Biochemist: The target is an isomerase from Streptomyces, possibly one domain of it: MPLITVDHSAGLDERLDHDGLAGAVHQACVDKVAARIPACKTTFRSAGENVVGDGAEPVQVLHVEIALLAGRTEEAKAALAETVLGLLPAHIQDPAGVHLSVEVRDLDPAYRSAIA

The starting nanobody, numbered sequentially, is: EVQLVESGGGLVQPGGSLRLSCAASGVTFRVLWMGWFRQAPGKGREFVATHFRQGPELRTNYADSVKGRFTISRDNAGNSVYLQMNSLRAEDTAVYYCLFMIQPPGFTGIYGLYWGQGTQVTVSS

The predicted pose of the binder on its target:
């Protein structure tokens, strides 16, 4: 059940291909960790402010967190993170200088979900 | 350190072809991702094509505006990427940049992203 969060600088609000990025990340989850497309959920969060380093330059950031049900190997999770990092620039208008990061983590064993 | 040099740009008539090359020097480690972006006058850099080296399959992706006309490829050594541009149109006029993602030696999770200096492509009758 991949829960995917894209946290990014507000400066990227009009520069992201939301549908394309989410679709590419969902497919990477299928390819690398055997997820199913209907189970993949991506939420975009636009930060009001960000500070990078000493704050001297206005730097845009984008961080992807992918939370999975436990059970995948560390190797598979690392391959997923690497794959997702590599696809991000294609979905950002004017991506030069954007700070990118990806983290894959396991959901807590107490995780519960339902469709209402 | 890592330096990327694009070549192959120039002036071409509509309907013509160009082949862009981007060669990396100073690379001592695995190149994970290679791609092309372009910047038309007065616009930001936009995605053109990417070539992933992930898993047993080579993966390519193209912007809709270039599908069927442009082909990305790489040499077997992995230090060069190419963009074959066919059926060129005036709207393809731009500075073309390559981008490499490189896993440095002694990797701890931090990748290097390197842009080339750009090569001008002008499509004009």
């Amino acid at each position: 059940m991949p829960l995917i969060t894209v946290d990014h600088s507000a400066g990227l609000d009009e520069r992201l291909d939301h549908d394309g990025l989410a679709g590419a990340v969902h497919q990477a989850c299928v390819d690398k960790v055997a997820a199913r497309i209907p189970a993949c959920k991506t939420t975009f969060r636009s930060a009001g402010e960000n500070v990078v380093g000493d704050g001297a330059e206005p730097v845009q950031v984008l961080h992807v967190e992918i939370a999975l049900l436990a059970g995948r190997t560390e190797e598979a999770k690392a391959a997923l993170a690497e794959t997702v990092l590599g696809l991000l620039p294609a979905h950002i208008q004017d991506p030069a200088g954007v700070h990118l990061s990806v983290e894959v983590r396991d959901l807590d064993p107490a995780y519960r979900s339902a469709i209402a | 350190e890592v330096q990327l040099v694009e070549s192959g740009g120039g002036l071409v008539q509509p309907g013509g072809s160009l082949r862009l090359s981007c060669a990396a020097s100073g690379v001592t480690f695995r190149v994970l991702w290679m791609g092309w972006f372009r910047q038309a006058p007065g616009k930001g850099r936009e995605f053109v094509a990417t070539h992933f080296r992930q898993g047993p399959e080579l993966r390519t992706n193209y912007a809709d505006s270039v599908k069927g006309r442009f082909t990305i490829s790489r040499d077997n050594a992995g230090n060069s990427v190419y963009l074959q541009m066919n059926s060129l149109r005036a709207e393809d006029t731009a500075v073309y940049y390559c981008l490499f993602m490189i896993q440095p030696p002694g990797f701890t999770g931090i990748y290097g992203l390197y842009w080339g200096q750009g090569t001008q492509v002008t499509v004009s009758s």

Structural biologist: All structures and binding effects here are computed rather than measured.

Biochemist: Characterise the effect of Leu113Asn on binding.

Structural biologist: Unfavourable: predicted binding suffers. Neither side chain at this CDR3 position touches the target consistently, and binder residues 32 and 54 even gain contacts. Perhaps asparagine is too polar for the nearby target Leu100.

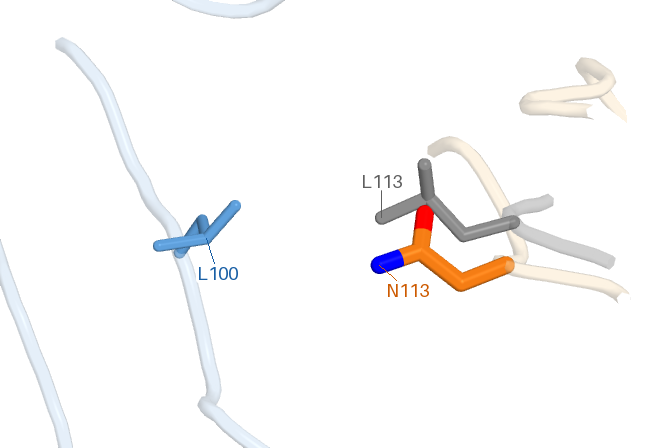
Leu113Asn beside target Leu100, with the old side chain gray, the new one orange and target residues blue. Throughout, dashed lines are the polar contacts of just the one model drawn; the text follows the consensus of the predictions, so the two can differ.

Biochemist: Which direction does binding move with Leu32Thr + Gly55Leu?

Structural biologist: Upward, in the prediction, making this the running best. In CDR1, threonine rests against target Glu82 as leucine did. In CDR2, glycine only grazed target Lys32, whereas leucine meets target Asp31, Lys32 and Thr83. That added surface may help, though neither replacement is isolated.

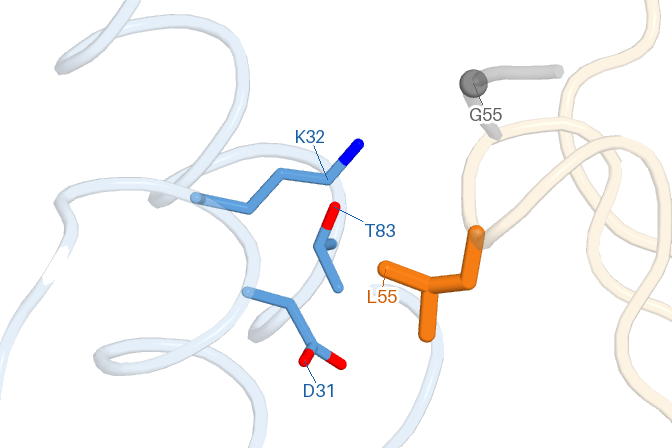
Gly55Leu with target Asp31, Lys32 and Thr83, the old binder overlaid on the new pose.

Biochemist: How does Leu113Phe affect recognition of the target?

Structural biologist: Predicted recognition improves, so phenylalanine is carried forward. Leucine just brushed target Pro89 and Leu100; the ring lies against both and Leu85. This hydrophobic patch between helix and strand seems to favour a large nonpolar group.

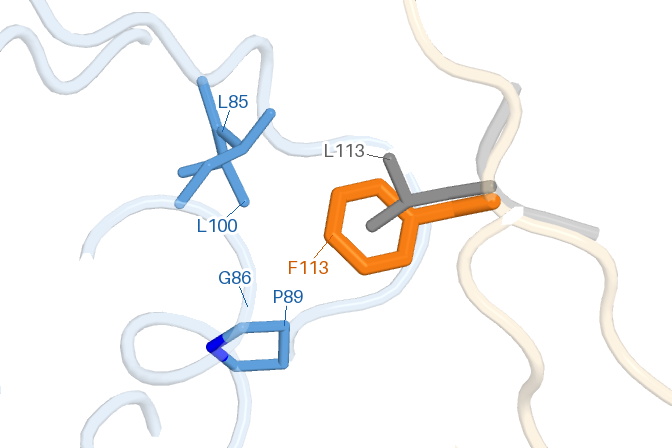
Leu113Phe with target Leu85, Gly86, Pro89 and Leu100.

Biochemist: Rank Gln54Ser + Pro104Val against the running best.

Structural biologist: The running best is predicted to bind more strongly. In CDR2, serine turns a faint contact with target Lys32 into backbone and side-chain hydrogen bonds. CDR3 position 104 has no lasting contact either way. The contacts don't explain the decline, though losing proline could loosen the loop.

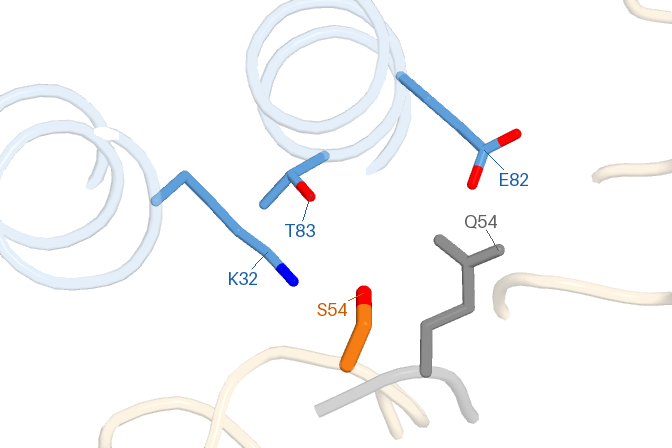
Gln54Ser with target Lys32, Glu82 and Thr83.

Biochemist: Would Met101Phe be a step backward?

Structural biologist: Yes, predicted binding worsens sharply. Both CDR3 side chains cover target Glu82, Leu85 and Gly86, and binder Gln54 and Phe113 gain contacts. Nothing there explains the drop; the rigid ring may fit poorly among its present neighbours.

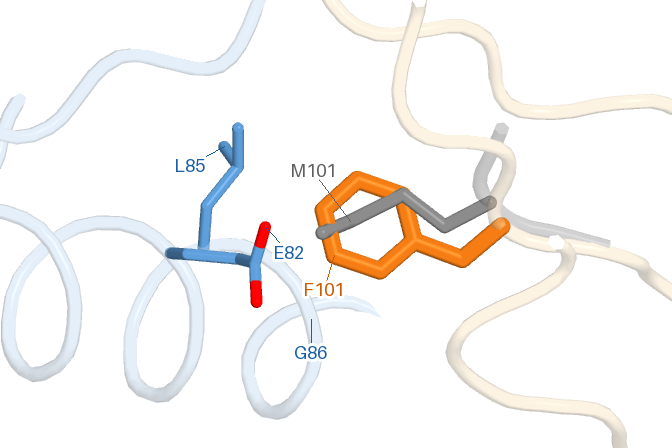
Met101Phe with target Glu82, Leu85 and Gly86.

Biochemist: Does Arg59Lys + Tyr111Asn strengthen, weaken or preserve binding?

Structural biologist: It weakens it, by this estimate. In CDR2, lysine keeps the salt bridge to target Asp31. In CDR3, asparagine retains tyrosine's hydrogen bond to target Glu82 and its contact with Leu85, but no longer packs against Glu82. The missing ring is a plausible, unproven cause.

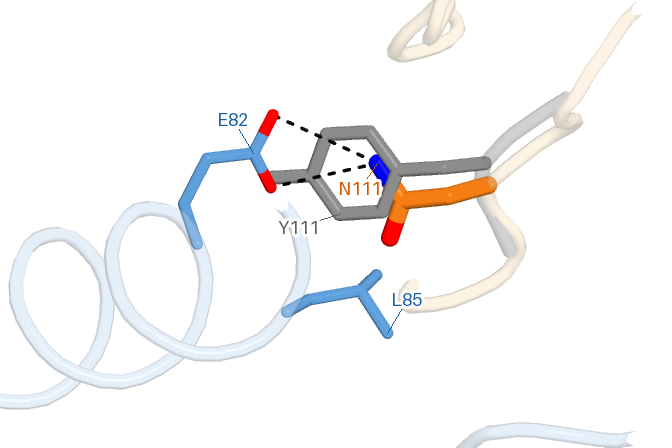
Tyr111Asn with target Glu82 and Leu85.

Biochemist: Characterise the effect of Leu99Gly.

Structural biologist: Unfavourable: modelled binding suffers. This CDR3 leucine sat against target Pro89, and glycine probably leaves a gap. Binder Trp115 now reaches that proline, apparently without compensating, while binder Met101 loses touch with target Glu82.

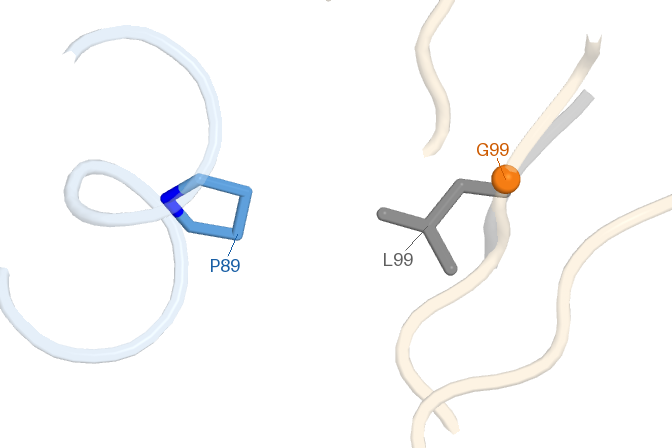
Leu99Gly beside target Pro89.

Biochemist: Which way does binding move with Arg59His?

Structural biologist: Nowhere; the prediction stays about flat, and arginine remains. The shorter, mostly neutral histidine loses the salt bridge to target Asp31, suggesting that this pairing contributes little.

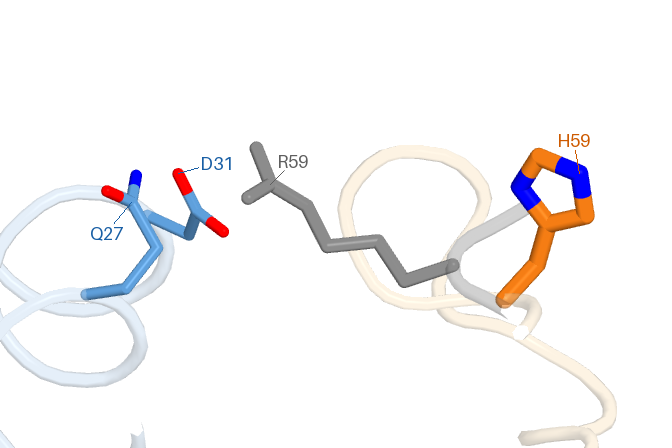
Arg59His with target Gln27 and Asp31.

Biochemist: Help me understand what Phe52Tyr does to recognition.

Structural biologist: Predicted recognition looks essentially the same, so phenylalanine stays. That CDR2 ring covers target Thr83, Gly86 and Leu87. Tyrosine packs only against Thr83 but hydrogen-bonds to it and to target Glu82, seemingly an even trade.

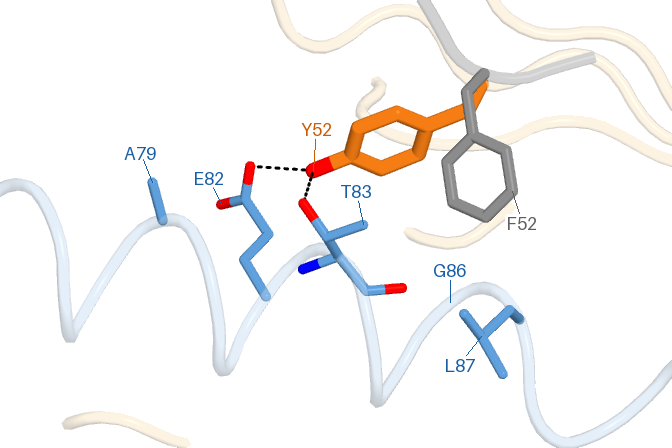
Phe52Tyr with target Ala79, Glu82, Thr83, Gly86 and Leu87.

Biochemist: Which binds more strongly, Leu55Tyr or the running best?

Structural biologist: Neither; they look equivalent in the prediction, and leucine stays. It only skims target Lys32 in this comparison, whereas tyrosine leans on it and hydrogen-bonds to target Glu82. Binder Glu57 and Leu58 also gain contacts. The added polar bonds may merely repay the cost of displacing water.

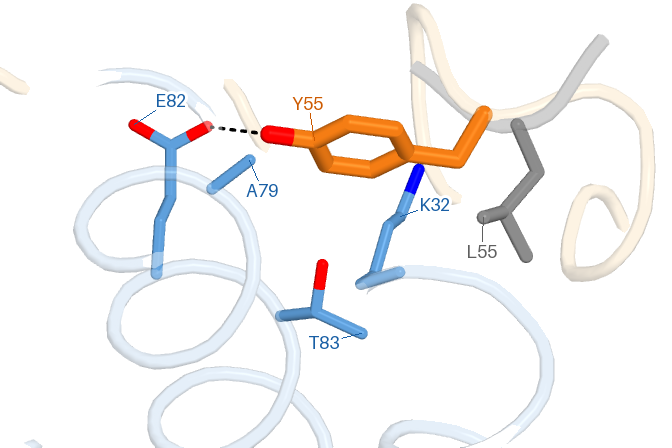
Leu55Tyr with target Lys32, Ala79, Glu82 and Thr83.

Biochemist: Would Arg30His + Gln54Asn + Tyr111Asn be a step backward?

Structural biologist: Yes, a large one in the prediction. In CDR1, histidine loses arginine's salt bridge to target Glu82. Binder Asn111 still touches target Leu85 but also leaves Glu82. New hydrogen bonds, from the binder's Asn54 backbone to target Lys32 and its Gln103 to Glu82, don't rescue it. Weaker coverage of Glu82 may be responsible.

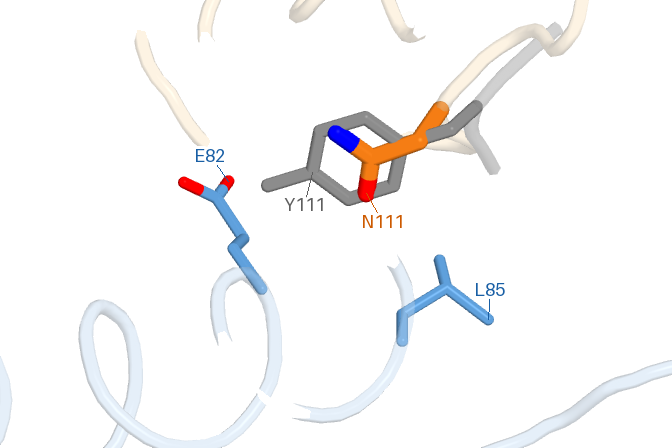
Tyr111Asn with target Glu82 and Leu85.

Biochemist: What is your best estimate for Arg30Lys + Thr50Glu?

Structural biologist: Binding is preserved, by this estimate, and the running best stands. Lysine loses the bridge to target Glu82, so that bridge looks dispensable. In CDR2, threonine grazed target Ala90, and glutamate only brushes target Gly86, Leu87 and Ala90.

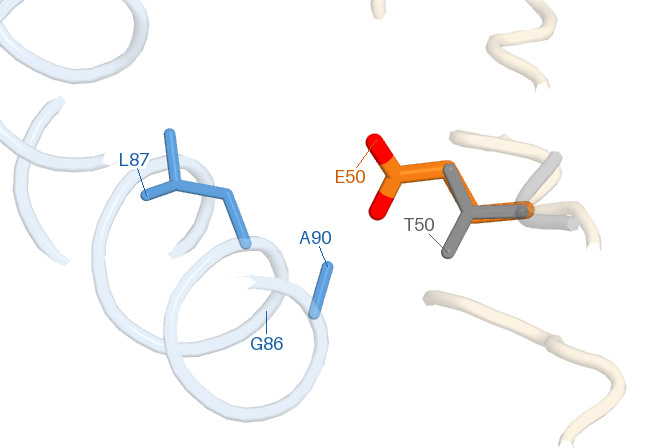
Thr50Glu with target Gly86, Leu87 and Ala90.

Biochemist: Characterise the effect of Arg30Glu + Leu55Asn + Phe113Gly.

Structural biologist: Very unfavourable: predicted binding falls steeply, and no reliable pose emerges. Glutamate could repel target Glu82, asparagine replaces a nonpolar group near target Lys32, and glycine removes the ring covering target Leu85, Pro89 and Leu100. Their shares cannot be separated.

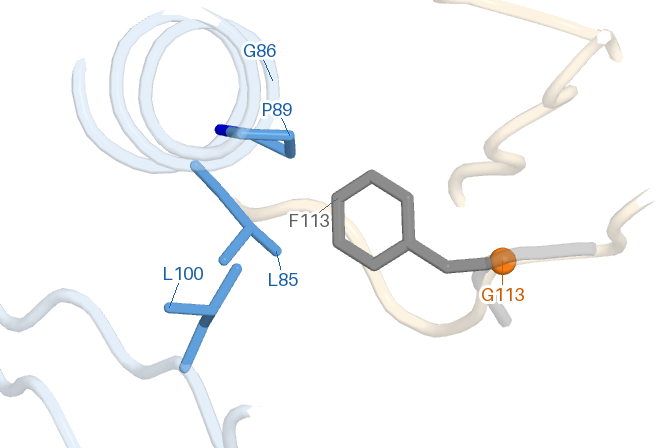
Phe113Gly with target Leu85, Gly86, Pro89 and Leu100, the variant overlaid on the earlier pose.

Biochemist: Which direction does binding move with Thr50Ile?

Structural biologist: It stays about flat in the model, so threonine remains. A glancing contact with target Ala90 gives way to one with Gly86. This position seems too loosely engaged for added hydrophobicity to matter.

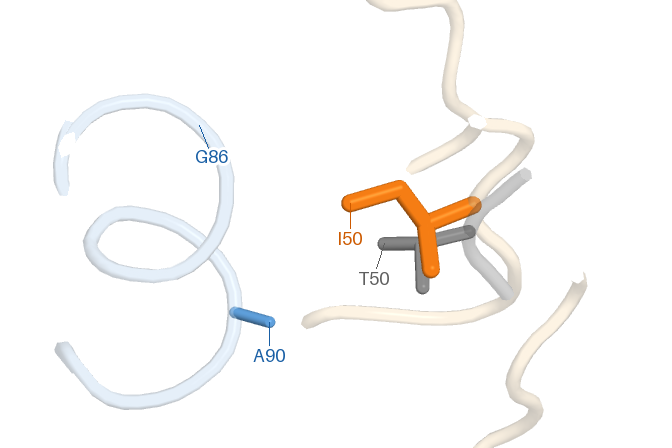
Thr50Ile with target Gly86 and Ala90.

Biochemist: How does recognition fare with Gln54Lys + Tyr111Gly?

Structural biologist: Predicted recognition suffers badly. Lysine, like glutamine, hardly reaches target Lys32. Glycine loses tyrosine's hold on target Glu82 and Leu85, the pose shifts, and binder Thr32 leaves Glu82. Every variant lacking Tyr111 has declined, suggesting an anchor, although each carried other replacements.

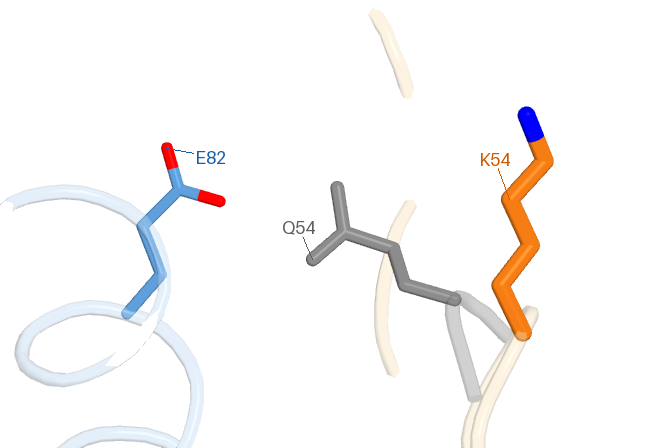
Gln54Lys, shown with target Glu82.

Biochemist: Rank Gln103Asn against the running best.

Structural biologist: The running best is expected to bind more strongly. Both CDR3 amides only graze target Glu82, so the contacts don't explain why the shorter one does worse.

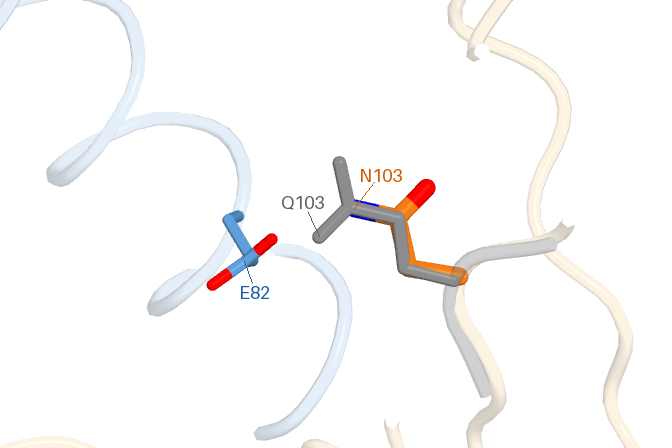
Gln103Asn beside target Glu82.

Biochemist: Would Thr32Pro + Trp33Leu + Met101Phe be a step backward?

Structural biologist: No, a predicted step forward, and it becomes the running best. Proline keeps the contact with target Glu82. In CDR1, leucine still covers target Gly86 but loses tryptophan's hydrogen bond to its backbone. Binder Phe101 retains methionine's partners, and binder Phe113 reaches Gly86. Met101Phe alone made those contacts and did far worse, so context matters: the smaller Leu33 may make room for the ring, or Pro32 may stiffen CDR1.

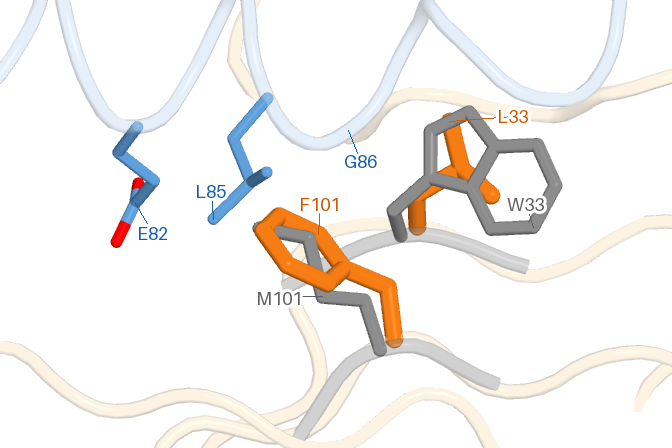
Met101Phe + Trp33Leu with target Glu82, Leu85 and Gly86.

Biochemist: Which design is best overall?

Structural biologist: That last variant, with a confidently modelled interface and far better predicted binding than the start. It carries Leu32Pro + Trp33Leu + Gly55Leu + Met101Phe + Leu113Phe: EVQLVESGGGLVQPGGSLRLSCAASGVTFRVPLMGWFRQAPGKGREFVATHFRQLPELRTNYADSVKGRFTISRDNAGNSVYLQMNSLRAEDTAVYYCLFFIQPPGFTGIYGFYWGQGTQVTVSS

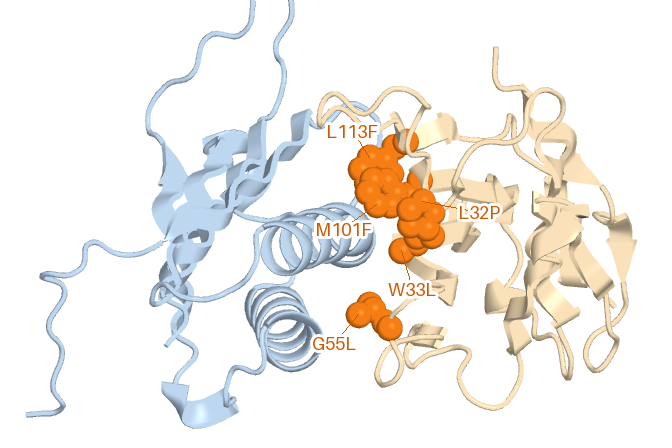
The final complex, target pale blue and binder pale orange, with side chains that differ from the start as orange spheres.

Biochemist: What does this target want from a binder?

Structural biologist: The predictions favour close, largely nonpolar coverage of the target's helical stretch from Glu82 to Ala90. The binder does best with an aromatic ring at 113 over target Leu85, Pro89 and Leu100, leucine at 99 against Pro89, and tyrosine at 111 both packing against and hydrogen-bonding to Glu82. Binder position 55 accepts leucine or tyrosine near target Lys32. Framework residues Phe37, Phe47 and Trp115, never varied, extend the coverage across target Pro89, Ala90, Pro95 and Ala96.

The salt bridges from binder positions 30 and 59 look optional, and extra hydrogen bonds bring no clear gain. The predictions argue against small or small polar replacements at binder 99, 111 and 113, and against shortening its Gln103. They favour phenylalanine at 101 only in the company of Pro32 and Leu33, so neighbouring side chains are best chosen together.